# Reading a minibinder's interface with ribosomal protein uL22

The target is bacterial uL22, a protein of the large ribosomal subunit, and the starting design is a helical minibinder of 86 residues.

Target sequence: MEAKAIAKYIRLSPQKARLVAANILGRPVEEAMNILKFTPKKSAKIIGKVLHSAVANAEQISGVDIDNLTVKQVIINPGPTHKRIMTRSMGRAFRIVKRTSHITVVVAEN

Starting binder: SEEEDEEALAEIMEEFYGDPEHRKLGVSEEMFRATFNQFASLRRELGMSPDEAADELLQKAMKLPDEEKIMKILILIAIMSWYDDN

This is the structural model for those sequences.
Amino acid sequence: MEAKAIAKYIRLSPQKARLVAANILGRPVEEAMNILKFTPKKSAKIIGKVLHSAVANAEQISGVDIDNLTVKQVIINPGPTHKRIMTRSMGRAFRIVKRTSHITVVVAEN
Amino acid sequence: SEEEDEEALAEIMEEFYGDPEHRKLGVSEEMFRATFNQFASLRRELGMSPDEAADELLQKAMKLPDEEKIMKILILIAIMSWYDDN
């Protein structure tokens, strides 16, 4: 049995999402959620929300033992990148790059 | 510059260790500083982007014992979050 949740167009760089994914992959869901509690800031909140949704989807399946769920897979795909040119004082320009990610979390019973 | 790196490190550590949940983990300040200094060195001396430096250090962390790996990755996330905000 497995269940998943997907969040698309998340303003979180793929590299930062990959760091968070590396710390939770293959772990029991309870342990993964505890790690996310200690993970700094926005990335933990976003991936934690996706993980919570995947668990909720698993709860809809009859006979699922929540205590045996593990993080089977975390898929990070790059989303659209927005590039903007902004002018500062003194006439200099710089580029702002806004990266996004599509995040899939798959949970499964052992 | 080294001065900008020292200011960044001070801000990152203040935020990280200001959270009581992070203090309970017992992540040594020595490990935090060492990890940041490795990150900054890759950026300054080898010209790596923040993403490239983080990936290099992630690959090294994946070879560590599990508890140490978790802590080093948490440090890298804190560093990268600061660069995303600034």

The binder rests mainly on its fifth helix. There I73, L74, L76, I77, A78 and M80 cover a largely nonpolar patch formed by target L19, V20, N23, T39 and P40. Acidic residues flank them: D66 pairs with target R27, D84 with target K16, and E15 and D85 with target K41. Helix 2 leans on target F38, and helix 4 on target Q15 and L19. Throughout, residues belong to the binder unless labelled as the target's.

All structures and binding changes described here are computed predictions, and none has been measured.

## Step 1: F16->L/A54->Y/M80->Q/D85->Y

Think of F16->L/A54->Y/M80->Q/D85->Y as a large downgrade to predicted binding. In the starting design, F16 rests on target P40, M80 covers target L19, and D85 pairs with target K41. The variant cannot be placed reliably, so its new contacts are unknown. Lost charge, reduced nonpolar contact and crowding by Y54 are all possible causes. The starting design stays.

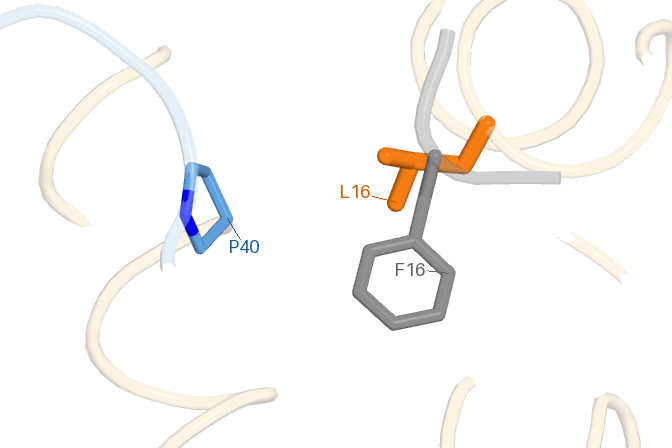
F16->L near target P40, overlaid on the earlier pose, with the old side chain gray, the new one orange and target residues blue. In every panel, a dashed line is a polar contact in that particular model; the discussion ignores those that don't recur across predictions.

## Step 2: K69->R/S81->T/D84->E

The verdict on K69->R/S81->T/D84->E is improved predicted binding. Position 81 exchanges packing against target K41 for a hydrogen bond to target K16. E84 keeps the salt bridge to target K16 and adds a hydrogen bond to target S13, plausibly through its longer reach. R69 still sits near the like-charged target R27. Elsewhere, L74 gains target F38 and F16 leaves target P40. This becomes the best design so far.

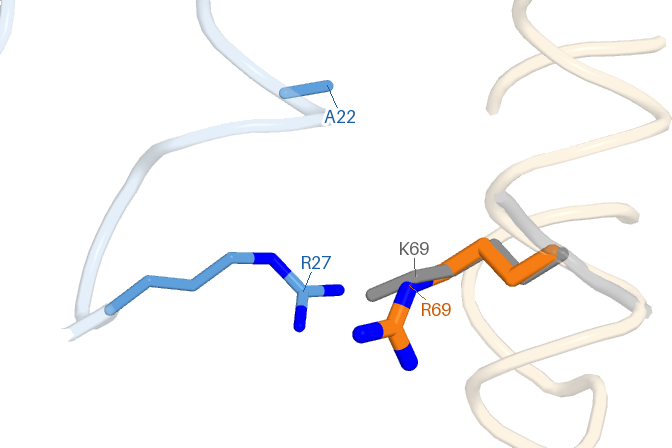
K69->R beside target A22 and R27.

## Step 3: D55->N/T81->D

The D55->N/T81->D variant is predicted to bind better. Where T81 offers a hydrogen bond, D81 forms salt bridges with target K16 and K41, a natural match between an acid and lysines. Position 55 only grazes target Q15 either way, though its lost charge may contribute. Helix 2 shifts its contacts from target F38 toward target P40, and I70 loses its backbone hydrogen bond to target N23. Both mutations carry forward.

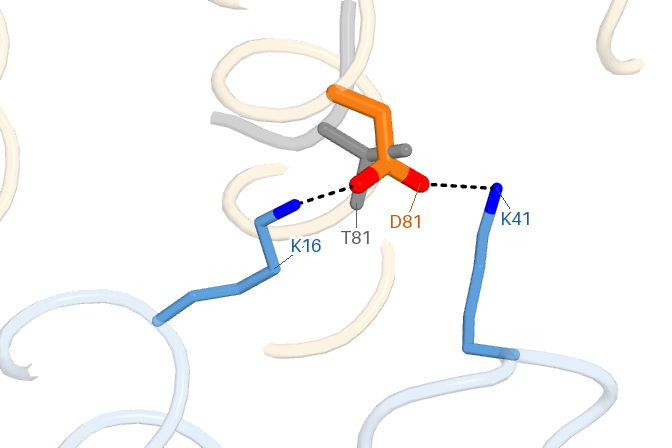
T81->D with target K16 and K41.

## Step 4: L76->V/M80->E/D81->Y

Together, L76->V/M80->E/D81->Y make predicted binding far worse, and no dependable arrangement emerges. Tyrosine cannot reproduce D81's salt bridges to target K16 and K41. Valine shortens a side chain resting on target L19, while E80 brings charge near that same leucine. Any of these could hurt, and the step 3 design stays.

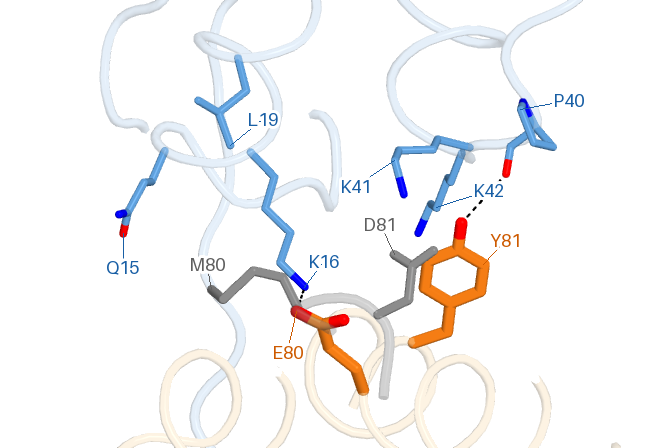
D81->Y and M80->E among target Q15, K16, L19 and K41.

## Step 5: I73->S/I77->E/A78->Q

With I73->S/I77->E/A78->Q, modelled binding deteriorates sharply against the best design so far. Beforehand, I73 and I77 both lie against target L19, while A78 just brushes target K41. The variant has no trustworthy pose and is discarded. Polar replacements probably cover the leucine poorly, and burying glutamate means stripping water from a charge.

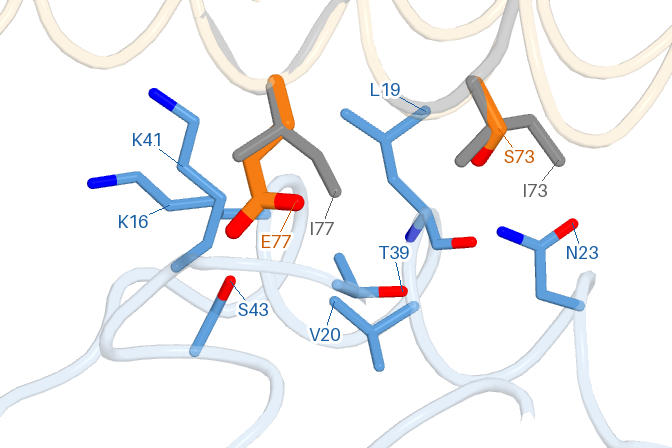
I77->E and I73->S, overlaid on the earlier pose, near target L19, V20 and N23.

## Step 6: D51->E/N55->E/L74->K

For D51->E/N55->E/L74->K, binding is expected to deteriorate greatly. D51 contacts target Q15, N55 skims it, and L74 lies against target K41. Putting a lysine beside another lysine could cause repulsion, but the variant's placement is uncertain and the glutamates may share responsibility. None is kept.

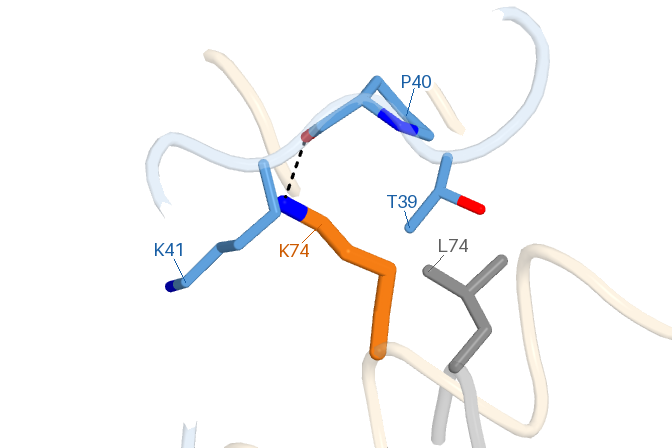
L74->K beside target T39, P40 and K41.

## Step 7: D51->Y/N55->L/D66->E/I77->E

Think of D51->Y/N55->L/D66->E/I77->E as a major predicted downgrade. Glutamate again replaces the isoleucine nestled against target K16, L19 and K41, and again no reliable complex results. That repetition casts suspicion on charge at position 77, although the residues facing target Q15 and R27 change too. The step 3 design remains.

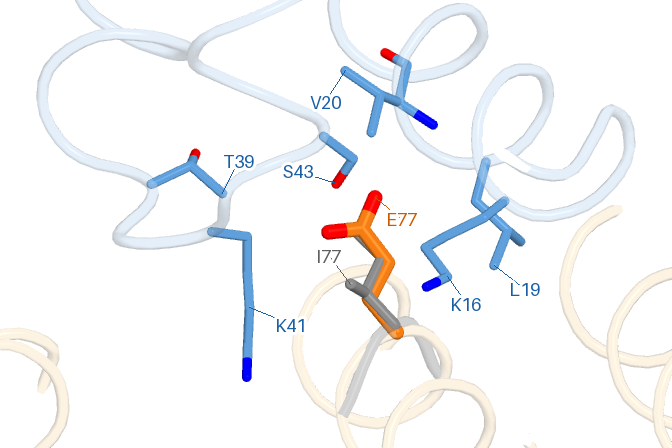
I77->E, overlaid on the earlier pose, near target K16, L19, V20 and K41.

## Step 8: L76->I/I77->Q

The verdict on L76->I/I77->Q is greatly reduced predicted binding. Both original residues touch target L19, and their replacements cannot be located with confidence. Glutamine is neutral, so polarity alone may be unwelcome at 77. However, isoleucine branches closer to the backbone than leucine and could also spoil the fit at 76. The pair is dropped.

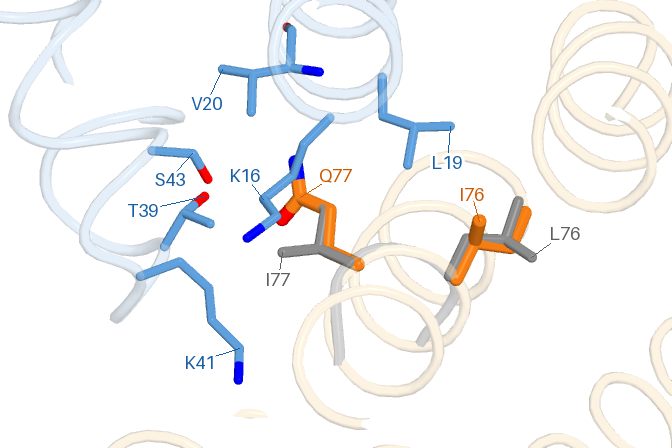
I77->Q and L76->I, overlaid on the earlier pose, near target L19, V20 and T39.

## Step 9: D66->W/I70->E/I73->Y/E84->W

The D66->W/I70->E/I73->Y/E84->W variant is predicted to bind far worse. The tryptophans remove the acids that pair with target R27 and K16. Glutamate replaces I70's nonpolar surface against target I35, and tyrosine adds bulk beside target L19 and N23. Without a credible pose these liabilities cannot be separated, and all are set aside.

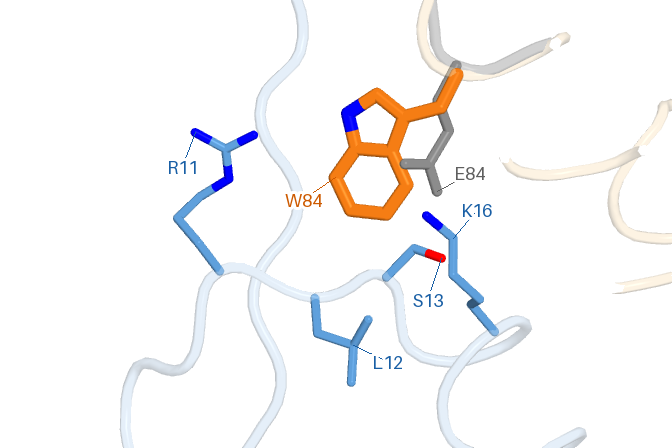
E84->W, overlaid on the earlier pose, near target R11, L12, S13 and K16.

## Step 10: H22->T/R69->K/A78->S/D81->T

Together, H22->T/R69->K/A78->S/D81->T leave predicted binding about the same. T22 loses histidine's hydrogen bond to the backbone of target P40, and T81 trades salt bridges for a hydrogen bond to target K16. Meanwhile, S78 gains a hydrogen bond to target K41 and I73 reaches target A22. Position 69 remains positive near target R27. Gains may offset losses, and the step 3 design is retained.

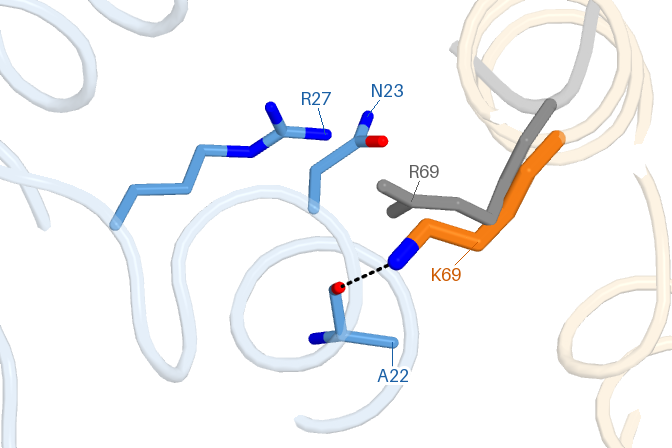
R69->K beside target A22, N23 and R27.

## Step 11: R69->K/A78->G/E84->R

With R69->K/A78->G/E84->R, computed binding falls far below the best design so far, leaving the pose unresolved. E84 engages target S13 and K16, so reversing its charge probably turns attraction to the lysine into repulsion. Glycine may also loosen helix 5. K69, tolerated in step 10, is a less likely cause. Nothing carries forward.

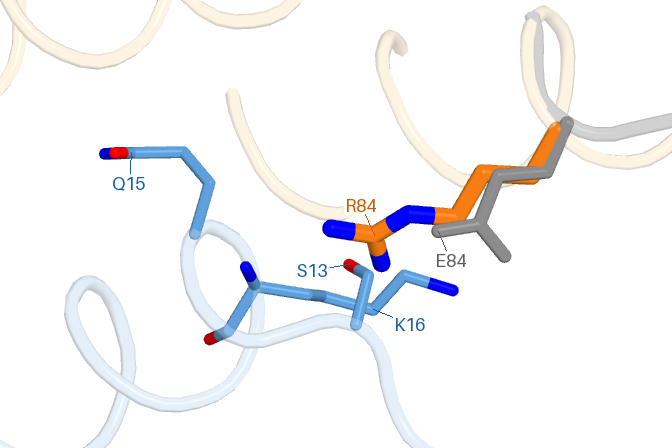
E84->R, overlaid on the earlier pose, near target S13, Q15 and K16.

## Step 12: H22->D/M80->S

For H22->D/M80->S, predicted binding deteriorates severely. H22 rests against target P40 and hydrogen bonds to its backbone, whereas M80 only skims target Q15, K16 and L19. Step 10 tolerates losing the histidine, and this variant gives no firm structure, so the contacts do not explain so large a drop. It is rejected.

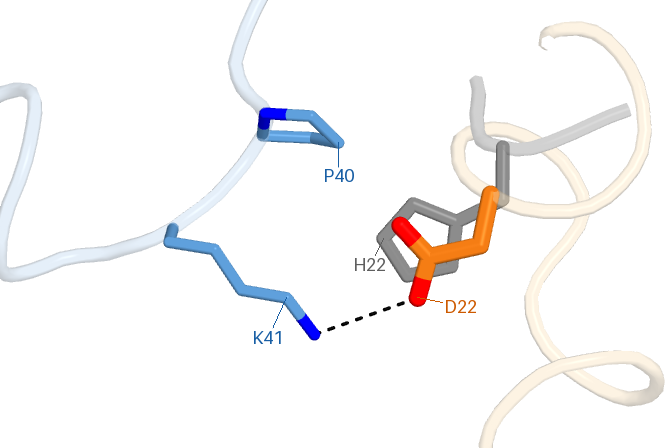
H22->D beside target P40 and K41.

## Step 13: E67->P/L74->V/I77->V/D85->R

Think of E67->P/L74->V/I77->V/D85->R as a large upgrade to predicted binding. Position 77 moves from target K16, L19 and K41 to the more nonpolar cluster of target L19, V20, T39 and P40. V74 gives up leucine's packing against target K41 and keeps only glancing contacts. Neither 67 nor 85 touches the target steadily, before or after.

Elsewhere, K24 and L25 settle against target F38, helix 2 sheds some contacts with target P40, and I70 regains its backbone hydrogen bond to target N23. The smaller valines may let the binder seat differently, but no mutation can be credited alone. This is now the best design so far.

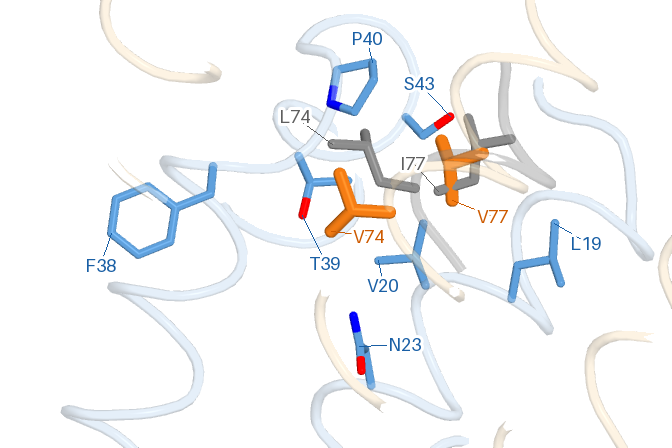
I77->V and L74->V among target L19, V20, N23, F38, T39 and P40.

## Step 14: H22->G/V77->I

The verdict on H22->G/V77->I is essentially unchanged predicted binding. G22 loses most contact with target P40, while I77 keeps target L19 and V20 and reaches target K41. A new salt bridge from E15 to target K41 and packing of D19 against target P40 may compensate. Isoleucine therefore seems acceptable at 77, which cautions against attributing the previous gain to V77 alone. The step 13 design stays.

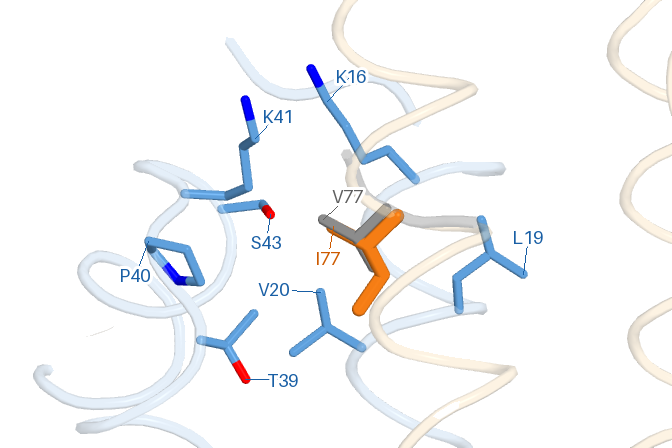
V77->I among target L19, V20, T39, P40 and K41.

## Step 15: D19->Q/A54->D/I73->L/V77->D

The D19->Q/A54->D/I73->L/V77->D variant is expected to bind much worse and has no convincing pose. Aspartate replaces V77 in the nonpolar cluster and also A54, which grazes target L19. This fits the earlier losses with polar residues at 77, though reshaping I73 or neutralizing D19 near target K41 could contribute. It is not kept.

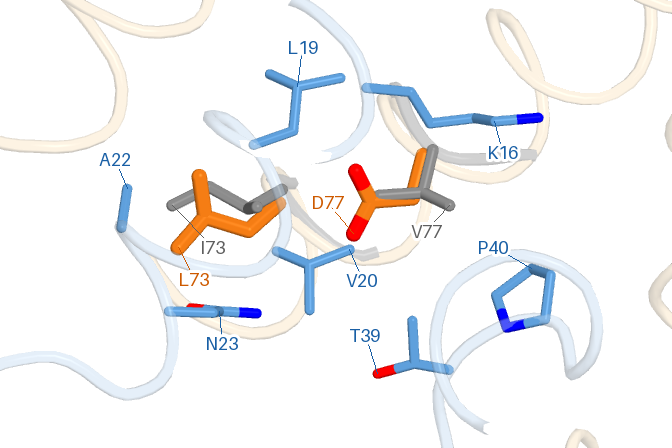
V77->D and I73->L, overlaid on the earlier pose, near target L19, V20, N23 and P40.

## Step 16: L25->F/I70->H/L76->G

Together, L25->F/I70->H/L76->G greatly weaken predicted binding. L25 meets target F38, I70 lies against target R27 and I35, and L76 covers target L19. The new contacts are uncertain, but glycine removes a packing side chain and tends to destabilize helices, while the rings may fit poorly. The step 13 design remains.

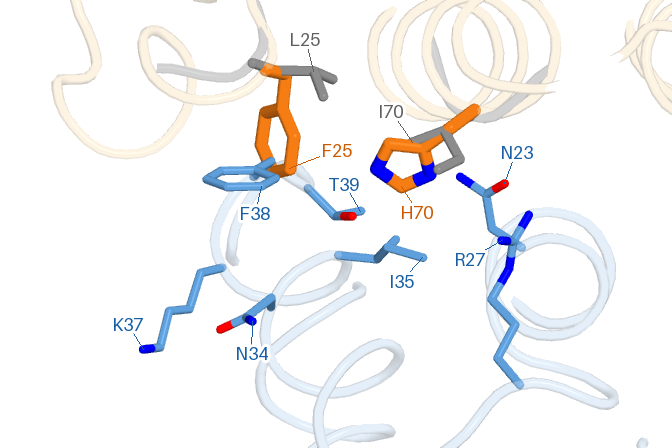
I70->H and L25->F, overlaid on the earlier pose, near target N23, R27, I35 and F38.

## Step 17: E21->S/I70->W/D81->F/E84->D

With E21->S/I70->W/D81->F/E84->D, modelled binding drops steeply from the best design so far, and the binder cannot be positioned reliably. F81 removes a salt bridge to target K16, the shorter D84 may miss target S13, and W70 could crowd target R27 and I35. E21 has little contact to lose. The set is discarded.

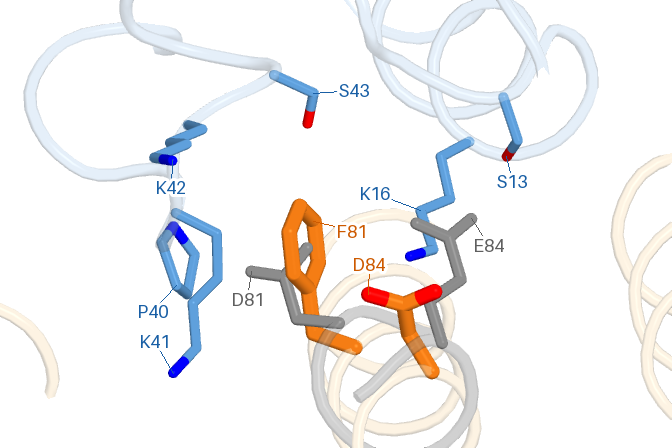
D81->F and E84->D with target S13, K16, P40 and K41.

## Step 18: H22->V/D81->W

For H22->V/D81->W, binding is predicted to deteriorate greatly, with no well-defined complex. Valine replaces the histidine against target P40, and tryptophan replaces the acid paired with target K16. Because variants with threonine or glycine at 22 hold steady, bulk at 81 is the likelier problem, though it is not isolated. Neither mutation is adopted.

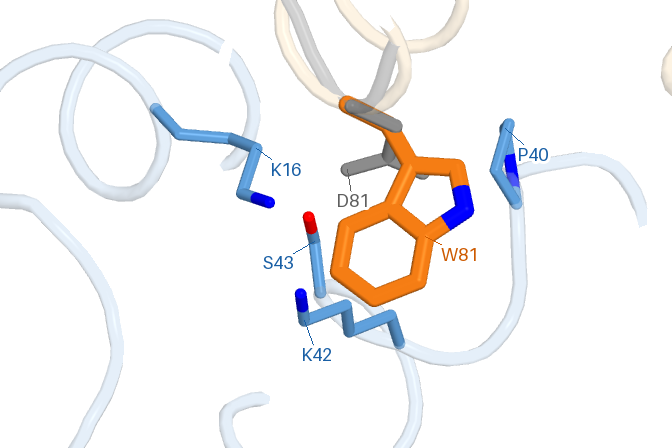
D81->W, overlaid on the earlier pose, near target K16, P40, K42 and S43.

## The final design and what the target wants

The overall best is the step 13 design, predicted to bind far better than the start. It carries D55->N/E67->P/K69->R/L74->V/I77->V/S81->D/D84->E/D85->R.

Final binder: SEEEDEEALAEIMEEFYGDPEHRKLGVSEEMFRATFNQFASLRRELGMSPDEAANELLQKAMKLPDPERIMKIVILVAIMDWYERN

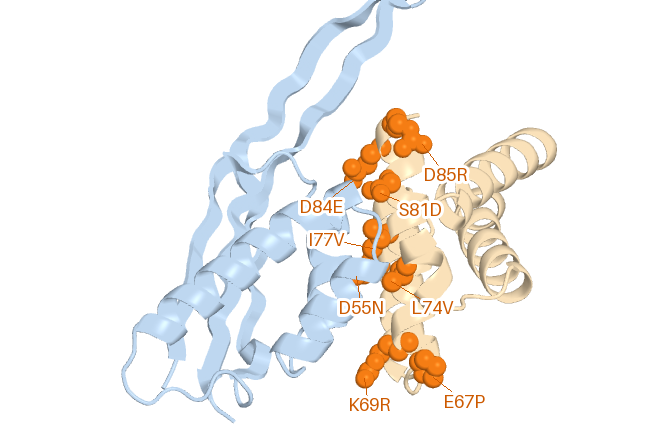
The final complex, with the target pale blue, the binder pale orange and side chains that differ from the start as orange spheres.

The predictions favor an aliphatic face centered on target L19, supplied by L58, I73, L76, V77 and M80. Valine or isoleucine suits position 77, while I70 extends the face to target I35 and hydrogen bonds through its backbone to target N23. Helix 2 adds cover over target F38 and P40, with some latitude at position 22.

Around that face, the predictions favor acids opposite basic residues: D66 for target R27, and D81 and E84 for target K16, with glutamate also reaching target S13. Position 81 appears to suit a small polar side chain, since threonine is tolerated too.

They disfavor polar or charged residues at 77, aromatic residues at 81, positive charge or bulk at 84, and glycine within helix 5. Each of these appears only alongside other mutations, so treat them as inferences to test individually.